# Fitting an antibody around a loop tyrosine of PhoP

A tyrosine sits in a loop of PhoP, next to a helix bearing two acidic side chains, and both chains of our starting antibody Fv reach it. PhoP is a bacterial transcriptional regulator of alkaline phosphatase synthesis. All structures here, and every rise or fall in binding, come from computation and have not been checked by experiment.

Target: MVIDEDRFAVYVDGEKQEFTPKEFELFRFLARHPGKVFSRDQLLEQVWGYDYPGDSRTVDVHIRHVRHKLEKIPKGEQVIETVRGVGYRFKEGWRC

Starting design: VH: EVQLLESGGDLIQPGGSLRLSCAASGVTVSSIRLSWVRQAPGKGLEWVSIILLLGQTNYADSVKGRFTISRDNSKNTLYLQMHSLRAEDTAVYYCARVKRRGPMDVWGKGTTVTVSS VL: DIVMTQSPSFLSASVGDRVTITCRASQGNSATLAWYQQKPGKAPKLLIQAATKLQSGVPSRFSGSGSGTEFTLTISSLQPEDFATYYCQQATETSITFGQGTKVEIK

Here is the predicted structure of the unmutated complex.
Amino acid sequence: MVIDEDRFAVYVDGEKQEFTPKEFELFRFLARHPGKVFSRDQLLEQVWGYDYPGDSRTVDVHIRHVRHKLEKIPKGEQVIETVRGVGYRFKEGWRC
Amino acid sequence: EVQLLESGGDLIQPGGSLRLSCAASGVTVSSIRLSWVRQAPGKGLEWVSIILLLGQTNYADSVKGRFTISRDNSKNTLYLQMHSLRAEDTAVYYCARVKRRGPMDVWGKGTTVTVSS
Amino acid sequence: DIVMTQSPSFLSASVGDRVTITCRASQGNSATLAWYQQKPGKAPKLLIQAATKLQSGVPSRFSGSGSGTEFTLTISSLQPEDFATYYCQQATETSITFGQGTKVEIK
């Protein structure tokens, strides 16, 4: 799996994945901080801005979409972990 | 109960420097958004600066380059470091907790800065 | 940045009057629009967020309305404790802006 920050793209086996800009930004942010847990409010602020009118469930929806798009990778849907009652994190030591 | 208490206001000469403190209780400063807001004598509220949940900062144009907002998690305290002070910086300075989308639901009592020769 | 203009700047009223304060913004965002009450020598108090959402403990005689670039704060029956200065506020991604204030005094 390759994250191309200049093109806002994720590649799996050389094939571009259909990430929306916000899905890409969310995934990239988590991937840059492996092992760190971020709350939904932190992720909403970081990716959408603190002035965004939507609610924190926007994060949950985007996480679900990202996980679905990573299903092509062996255990790829597990790369983003839910920390119950706290938030989400990129799995430490993940390699593809 | 979340409480905020400002301190460090003083009488200072133009060109001087001053650091304001805002001590928090009932909450960890790293878990909330915090802002400085000032009010010159007889005037309205003027936003000064904000520090966001992950430490990103923004400043009003009138103070950019002269003021720095920061926080110290070990002391549970927000700071405003002010440099190159001018007469127009004379105000009561409040710290406030900022909710998502900008409303400020907890305020301190304020601390007074007077810049006069 | 957003320019916020309140009207009137000053208002004289009697107990029991209906009071309306208007806040006009150069760009409107009701999701970030807030109203505050401030009494002399005191910190501001949040009354309303998101243009219409009353804060806990705020009397129901206060209400907010508006959309687009024009917003209003209404006090349906002015009480003695409501004589104060009122501010509107909006936020953007990078800044926060207050209106210049409306002072409500006893007639």
């Amino acid at each position: 799996m390759v994250i191309d920050e200049d093109r806002f793209a994720v590649y799996v086996d050389g094939e571009k994945q259909e990430f929306t800009p916000k899905e890409f930004e969310l995934f990239r942010f988590l991937a840059r901080h492996p092992g760190k847990v971020f709350s939904r409010d932190q992720l909403l602020e970081q990716v959408w801005g603190y002035d965004y009118p939507g609610d924190s469930r926007t994060v949950d929806v985007h996480i679900r979409h990202v996980r679905h798009k990573l299903e092509k990778i062996p255990k790829g849907e597990q790369v983003i972990e839910t920390v119950r009652g706290v938030g989400y994190r990129f799995k430490e030591g993940w390699r593809c | 109960e979340v409480q905020l208490l400002e301190s460090g206001g003083d009488l200072i000469q133009p060109g001087g420097s001053l650091r304001l403190s805002c001590a928090a209780s009932g909450v960890t400063v790293s878990s909330i958004r915090l802002s400085w807001v000032r009010q010159a004598p007889g005037k309205g509220l003027e936003w000064v600066s904000i520090i966001l949940l992950l430490g990103q900062t923004n400043y009003a144009d009138s103070v950019k380059g002269r003021f720095t907002i920061s926080r110290d998690n070990s002391k549970n305290t927000l700071y405003l470091q002010m440099h190159s002070l001018r007469a127009e910086d004379t105000a009561v300075y409040y710290c406030a907790r900022v909710k998502r989308r900008g409303p400020m639901d907890v305020w301190g009592k304020g601390t007074t800065v007077t810049v006069s020769s | 940045d957003i320019v916020m203009t309140q009207s009137p700047s000053f208002l004289s009223a009697s107990v029991g009057d209906r009071v309306t304060i208007t806040c006009r913004a150069s760009q409107g965002n009701s999701a970030t629009l807030a109203w505050y009450q401030q009494k002399p020598g005191k910190a501001p108090k949040l009354l309303i967020q998101a243009a219409t959402k009353l804060q806990s403990g705020v009397p129901s005689r206060f209400s907010g309305s508006g959309s687009g670039t024009e917003f209003t704060l209404t006090i349906s029956s002015l009480q003695p404790e409501d004589f104060a200065t009122y501010y509107c506020q909006q936020a953007t991604e990078t800044s926060i802006t207050f209106g210049q204030g409306t002072k409500v005094e006893i007639k």

Binder residues carry H: or L: for the heavy or light chain, numbered sequentially along each, and unprefixed residues belong to the target. Each step edits the parent, the best design so far.

At the start, H:Ile50, H:Leu52 and L:Ala91 rest against the tyrosine, Tyr50. H:Arg33 forms salt bridges with Asp41 and Glu45, and H:Arg100 also pairs with Asp41.

## Step 1: H:M104I

The predicted effect of this CDR-H3 edit is negative. H:Met104 has no stable contact with PhoP, and the isoleucine variant cannot be placed with confidence, so the contacts offer no explanation. The parent stays.

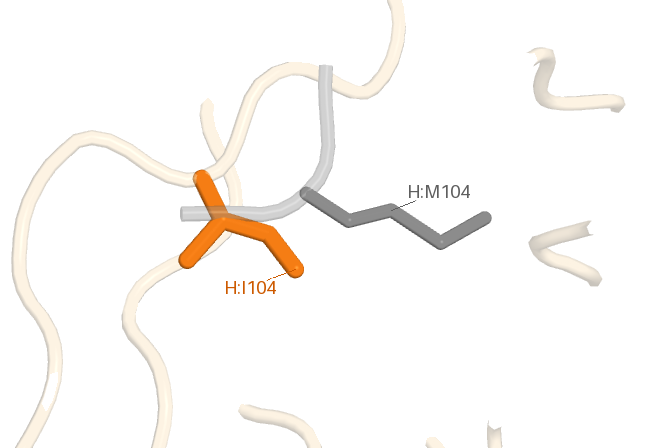
H:M104I has no target residue near enough to draw; in the close-ups, old side chains are gray, new ones orange and target residues blue. Each close-up shows one of several predicted models, with close polar atoms joined by dashes; the text counts only contacts that most of the models share.

## Step 2: H:L54H

Histidine at this CDR-H2 position has a strongly negative predicted effect. H:Leu54 lies against Phe38, Gln42 and Gln46, while the variant's binding geometry is uncertain. A polar ring may be a poor substitute for leucine beside a phenylalanine. Leucine stays.

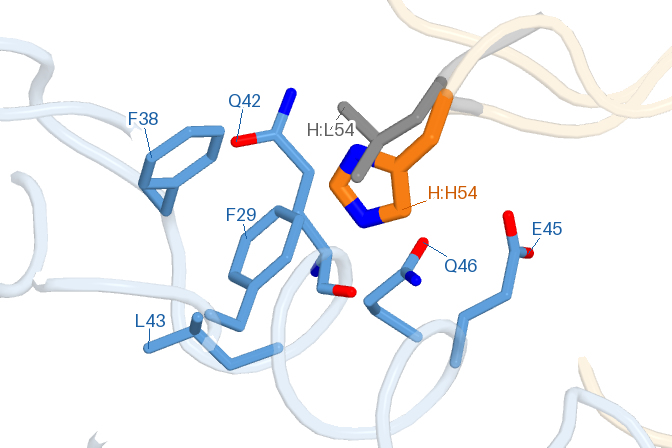
H:L54H, laid onto the parent's pose, with Phe29, Phe38, Gln42, Leu43, Glu45 and Gln46.

## Step 3: H-chain unchanged, L:S95G

Here the predicted effect is positive. Serine and glycine both make a backbone hydrogen bond to Tyr50 from CDR-L3, so no new contact accounts for the gain. Glycine may let the loop settle more easily around the ring. This design becomes the parent.

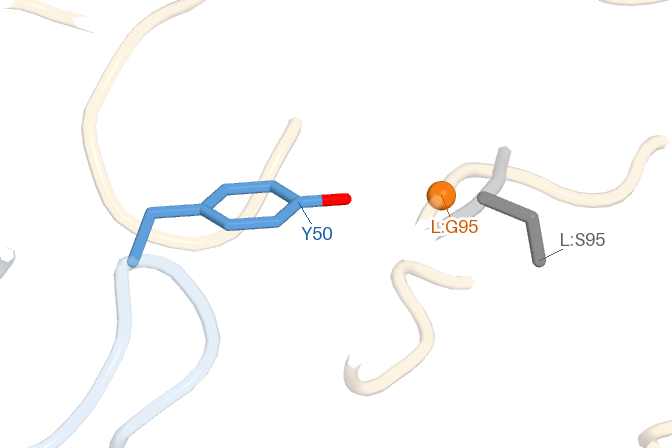
L:S95G beside Tyr50.

## Step 4: L:E93K

Reversing this CDR-L3 charge is positive for predicted binding. In the parent, L:Glu93 only grazes Tyr50 and Asp51, whereas lysine makes a backbone hydrogen bond to Asp51. A positive charge plausibly suits the neighbourhood of that aspartate better than a second carboxylate. The edit is carried forward.

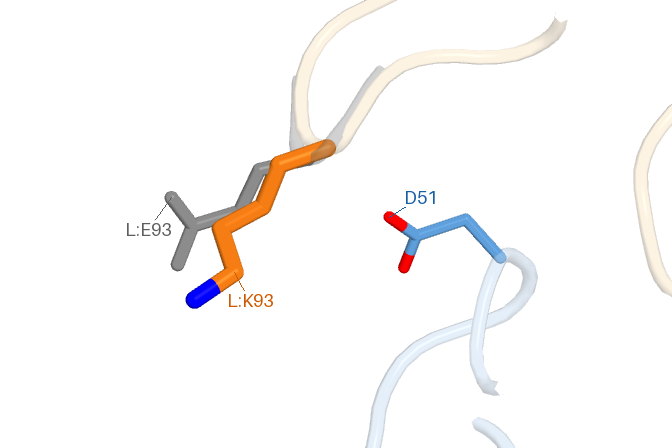
L:E93K beside Asp51.

## Step 5: L:I96W

The predicted effect is neutral. L:Ile96 in CDR-L3 hardly reaches Tyr50, and tryptophan does pack against it, but H:Ile50 and L:Ala91 lose their own contacts with the ring. The new packing seems merely to replace the old, and the parent is kept.

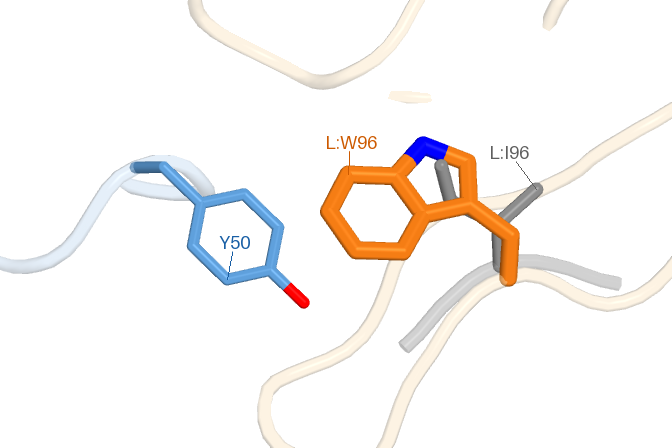
L:I96W beside Tyr50.

## Step 6: L:G95L

Leucine here is negative in the prediction. The backbone hydrogen bond to Tyr50 disappears, leaving no lasting target contact at this position, although H:Arg100 gains a bond to the Tyr52 backbone. With glycine ahead of both serine and leucine, this spot appears to have little room for a side chain. Glycine stays.

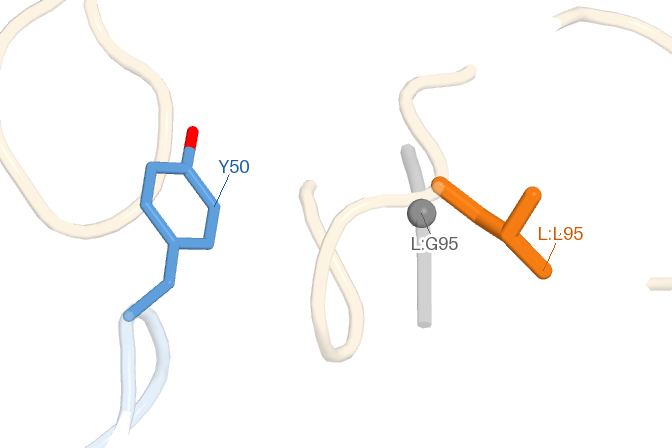
L:G95L beside Tyr50.

## Step 7: H:R101K

This CDR-H3 edit leaves predicted binding essentially unchanged. H:Arg101 makes a backbone-to-backbone hydrogen bond with Tyr50, packs on Pro53 and bonds to the backbones of Tyr52, Pro53 and Gly54. Lysine keeps the Tyr50 and Pro53 interactions but drops the other two. Meanwhile H:Arg100 picks up Tyr50 packing and a bond to the Tyr52 backbone, which may compensate. The parent stands.

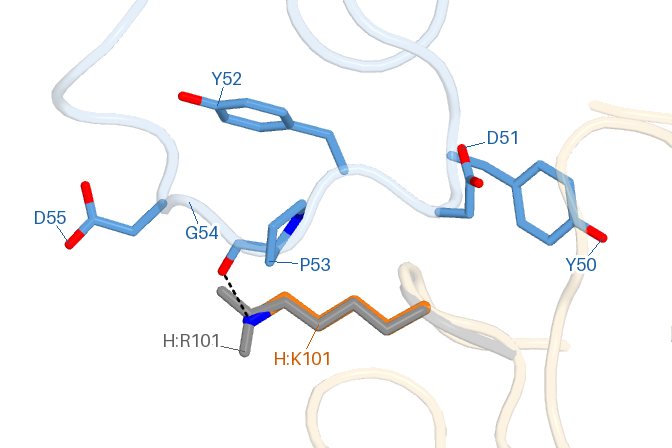
H:R101K along the target loop from Tyr50 to Asp55.

## Step 8: H:R101Y

With tyrosine, the predicted effect is negative. It keeps the bonds to the Tyr50, Pro53 and Gly54 backbones and packs on both Tyr52 and Pro53, but loses the Tyr52 hydrogen bond. Elsewhere, L:Lys93 ends up near the like charge of Lys22. That repulsion, or the awkwardness of a rigid ring, could outweigh the added packing. The edit is dropped.

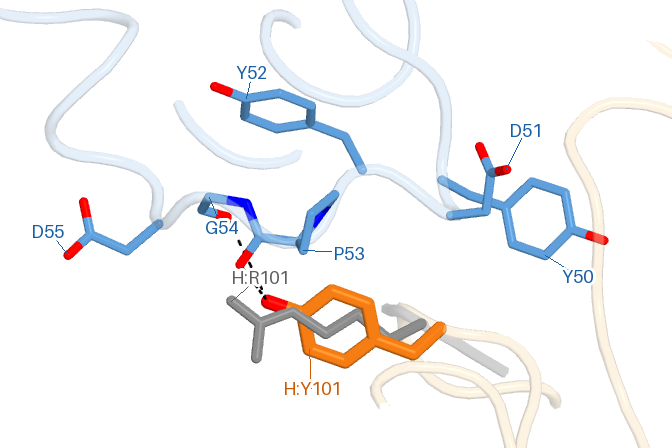
H:R101Y along the target loop from Tyr50 to Asp55.

## Step 9: H:L52I, H:L53M and H:R101Q

Together, these edits have a negative predicted effect. In CDR-H2, H:Ile52 still packs on Glu45 and Tyr50, and H:Met53 retains leucine's contacts with Asp41, Gln42 and Glu45. H:Gln101 loses the Gly54 bond and the Pro53 packing.

Around them, L:Ala91 lets go of Tyr50, H:Arg33 packs against it, and H:Arg100 bonds to the Tyr52 backbone. No single edit can be blamed, and none is kept.

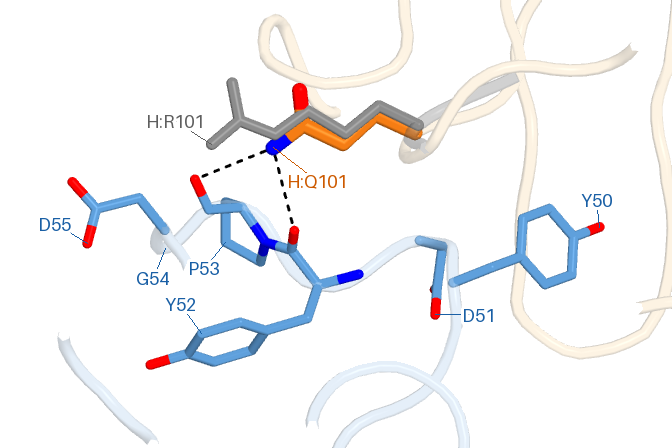
H:R101Q, one of the three edits, along the loop from Tyr50 to Asp55.

## Step 10: H:L53N

The predicted effect is large and negative. H:Leu53 spans Asp41, Gln42 and Glu45 on the helix. Asparagine keeps the backbone bond to Glu45 and adds a hydrogen bond to Gln42, but now packs only on Gln42. Even polar side chains have carbon stems, and covering them appears to be worth more here than an extra hydrogen bond. Leucine remains.

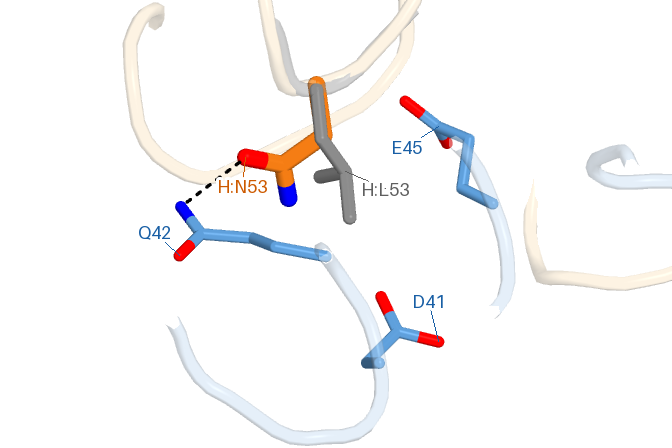
H:L53N with Asp41, Gln42 and Glu45.

## Step 11: H:L52Y

Tyrosine proves strongly negative in the prediction. Like H:Leu52, it packs on Glu45 and Tyr50, but H:Ile50 loses its hold on Tyr50. The larger ring probably crowds the space between helix and loop. The parent is unchanged.

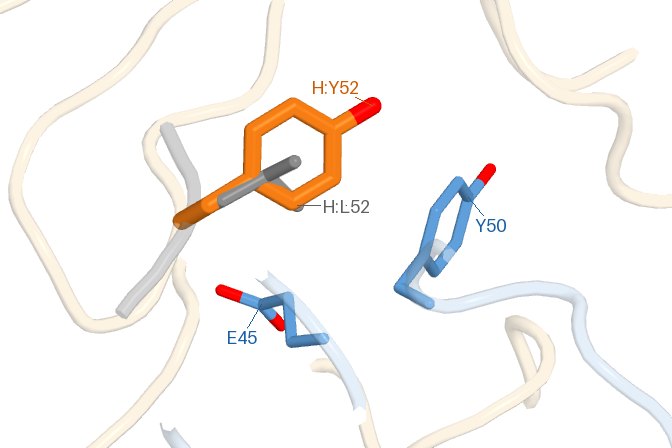
H:L52Y with Glu45 and Tyr50.

## Step 12: H:L52S

Going smaller also has a negative predicted effect. Serine only brushes Glu45 and no longer reaches Tyr50. Taken with the tyrosine variant, this suggests a space that needs filling with a nonpolar side chain of about leucine's size. Serine is not kept.

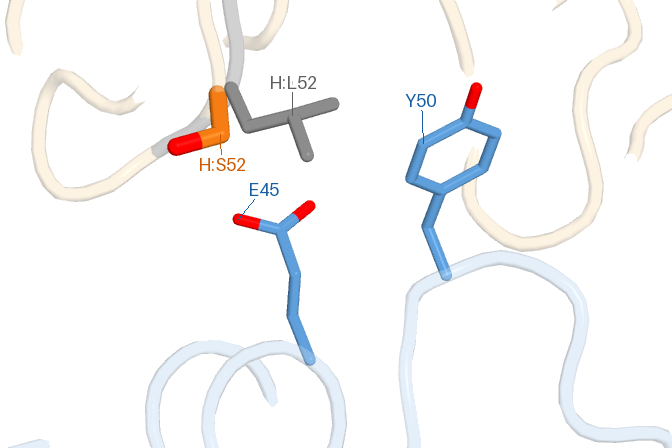
H:L52S with Glu45 and Tyr50.

## Step 13: H:L54V

For valine, the predicted effect is negative. In the current parent, H:Leu54 touches Phe29, Phe38, Gln42 and Gln46, while valine reaches only Phe29 and Gln42. Since histidine also fell short, the position seems to need both nonpolar character and reach. Leucine is retained.

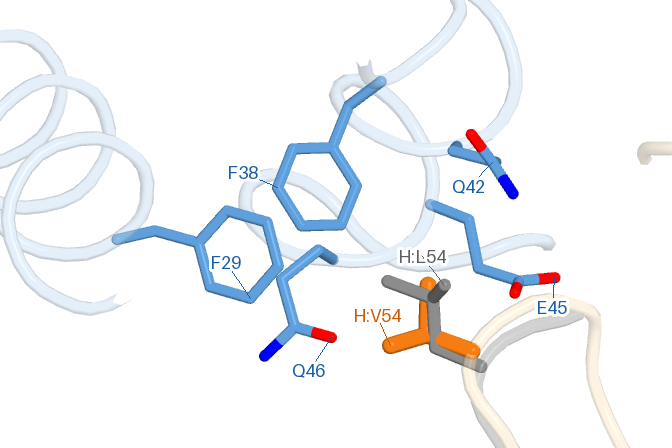
H:L54V with Phe29, Phe38, Gln42, Glu45 and Gln46.

## Step 14: L:T94K

The prediction is neutral for this CDR-L3 edit. Neither threonine nor lysine makes a persistent contact with PhoP. Unlike its neighbour L:Lys93, the added charge seems to have no partner within reach. The parent stays.

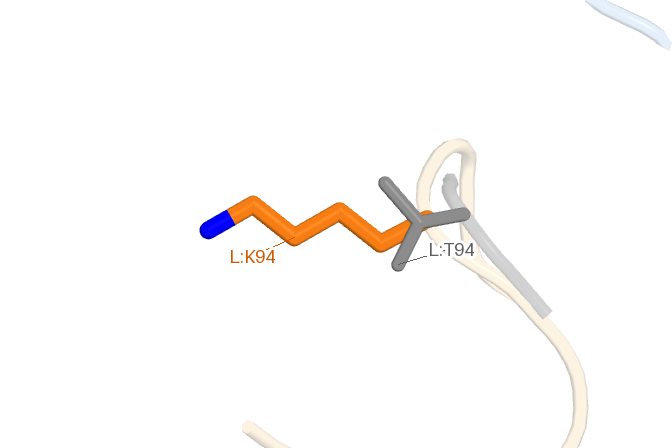
L:T94K, with no target residue near enough to draw.

## Step 15: H:R101G, H:M104I and L:T92S

The combined predicted effect is positive. H:Gly101 gives up arginine's contacts with Tyr52, Pro53 and Gly54 but keeps the backbone bond to Tyr50. L:Ser92 in CDR-L3 preserves threonine's backbone bond to Tyr50, and position 104 still has no stable target contact. Nearby, L:Lys93 trades its backbone bond to Asp51 for a salt bridge.

That salt bridge may contribute, but the credit cannot be divided among the edits. H:M104I was negative alone on an earlier parent, so it may be a passenger or depend on context. All three edits enter the new parent.

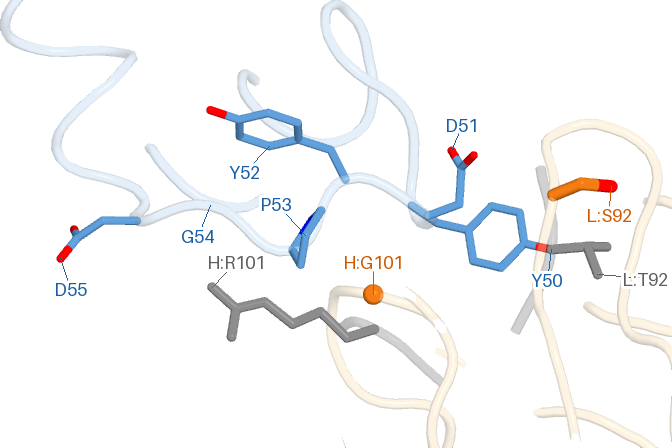
H:R101G and L:T92S with the target loop from Tyr50 to Asp55.

## Step 16: H:L53F

Phenylalanine has a negative predicted effect. It matches leucine's packing on Asp41, Gln42 and Glu45 and its backbone bond to Glu45, while H:Arg33 gains contact with Tyr50. These contacts do not explain the decline, though a flat ring may fit the helix less well. The parent is kept.

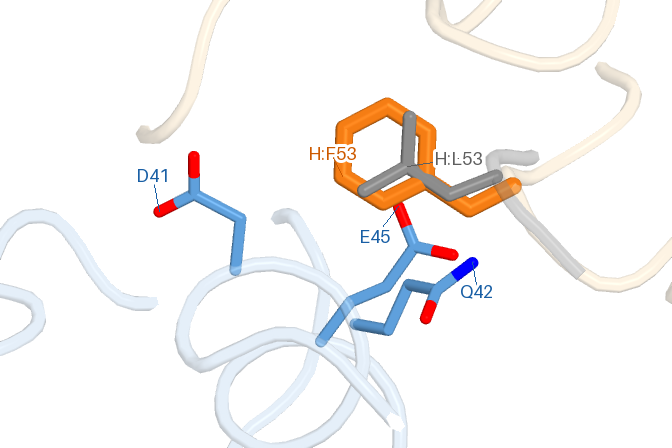
H:L53F with Asp41, Gln42 and Glu45.

## The resulting design

The best design comes from step 15 and carries H:R101G, H:M104I, L:T92S, L:E93K and L:S95G. Its predicted binding is far better than the start's, and its interface is modelled with confidence.

Final design: VH: EVQLLESGGDLIQPGGSLRLSCAASGVTVSSIRLSWVRQAPGKGLEWVSIILLLGQTNYADSVKGRFTISRDNSKNTLYLQMHSLRAEDTAVYYCARVKRGGPIDVWGKGTTVTVSS VL: DIVMTQSPSFLSASVGDRVTITCRASQGNSATLAWYQQKPGKAPKLLIQAATKLQSGVPSRFSGSGSGTEFTLTISSLQPEDFATYYCQQASKTGITFGQGTKVEIK

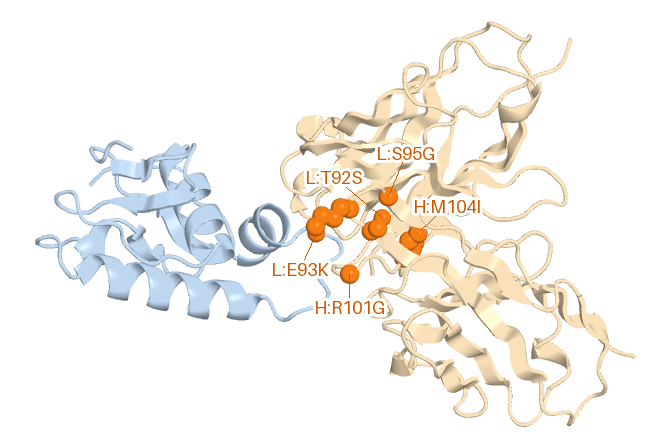
The whole final complex, with the target pale blue, the binder pale orange and side chains that differ from the start as orange spheres.

## What PhoP wants from a binder

The predictions favor a close fit around Tyr50. H:Ile50, H:Leu52 and L:Ala91 pack against it, while H:Gly101, L:Ser92 and L:Gly95 hydrogen-bond to it through their backbones. Glycine does best at L:95, and H:101 can do without a long side chain, at least alongside its companion edits.

Along the helix, the predictions favor leucine at H:52, H:53 and H:54, covering the stems of polar residues and reaching Phe29 and Phe38. They also favor positive charge that has an acidic partner, as with L:Lys93 at Asp51. H:Arg33 and H:Arg100, never edited, supply the salt bridges to the helix.

The changes to avoid are polar, shorter or aromatic replacements for those leucines, bulk at L:95 and tyrosine at H:101. Packing that displaces existing Tyr50 contacts, or charge placed beyond the target's reach, brings no predicted gain.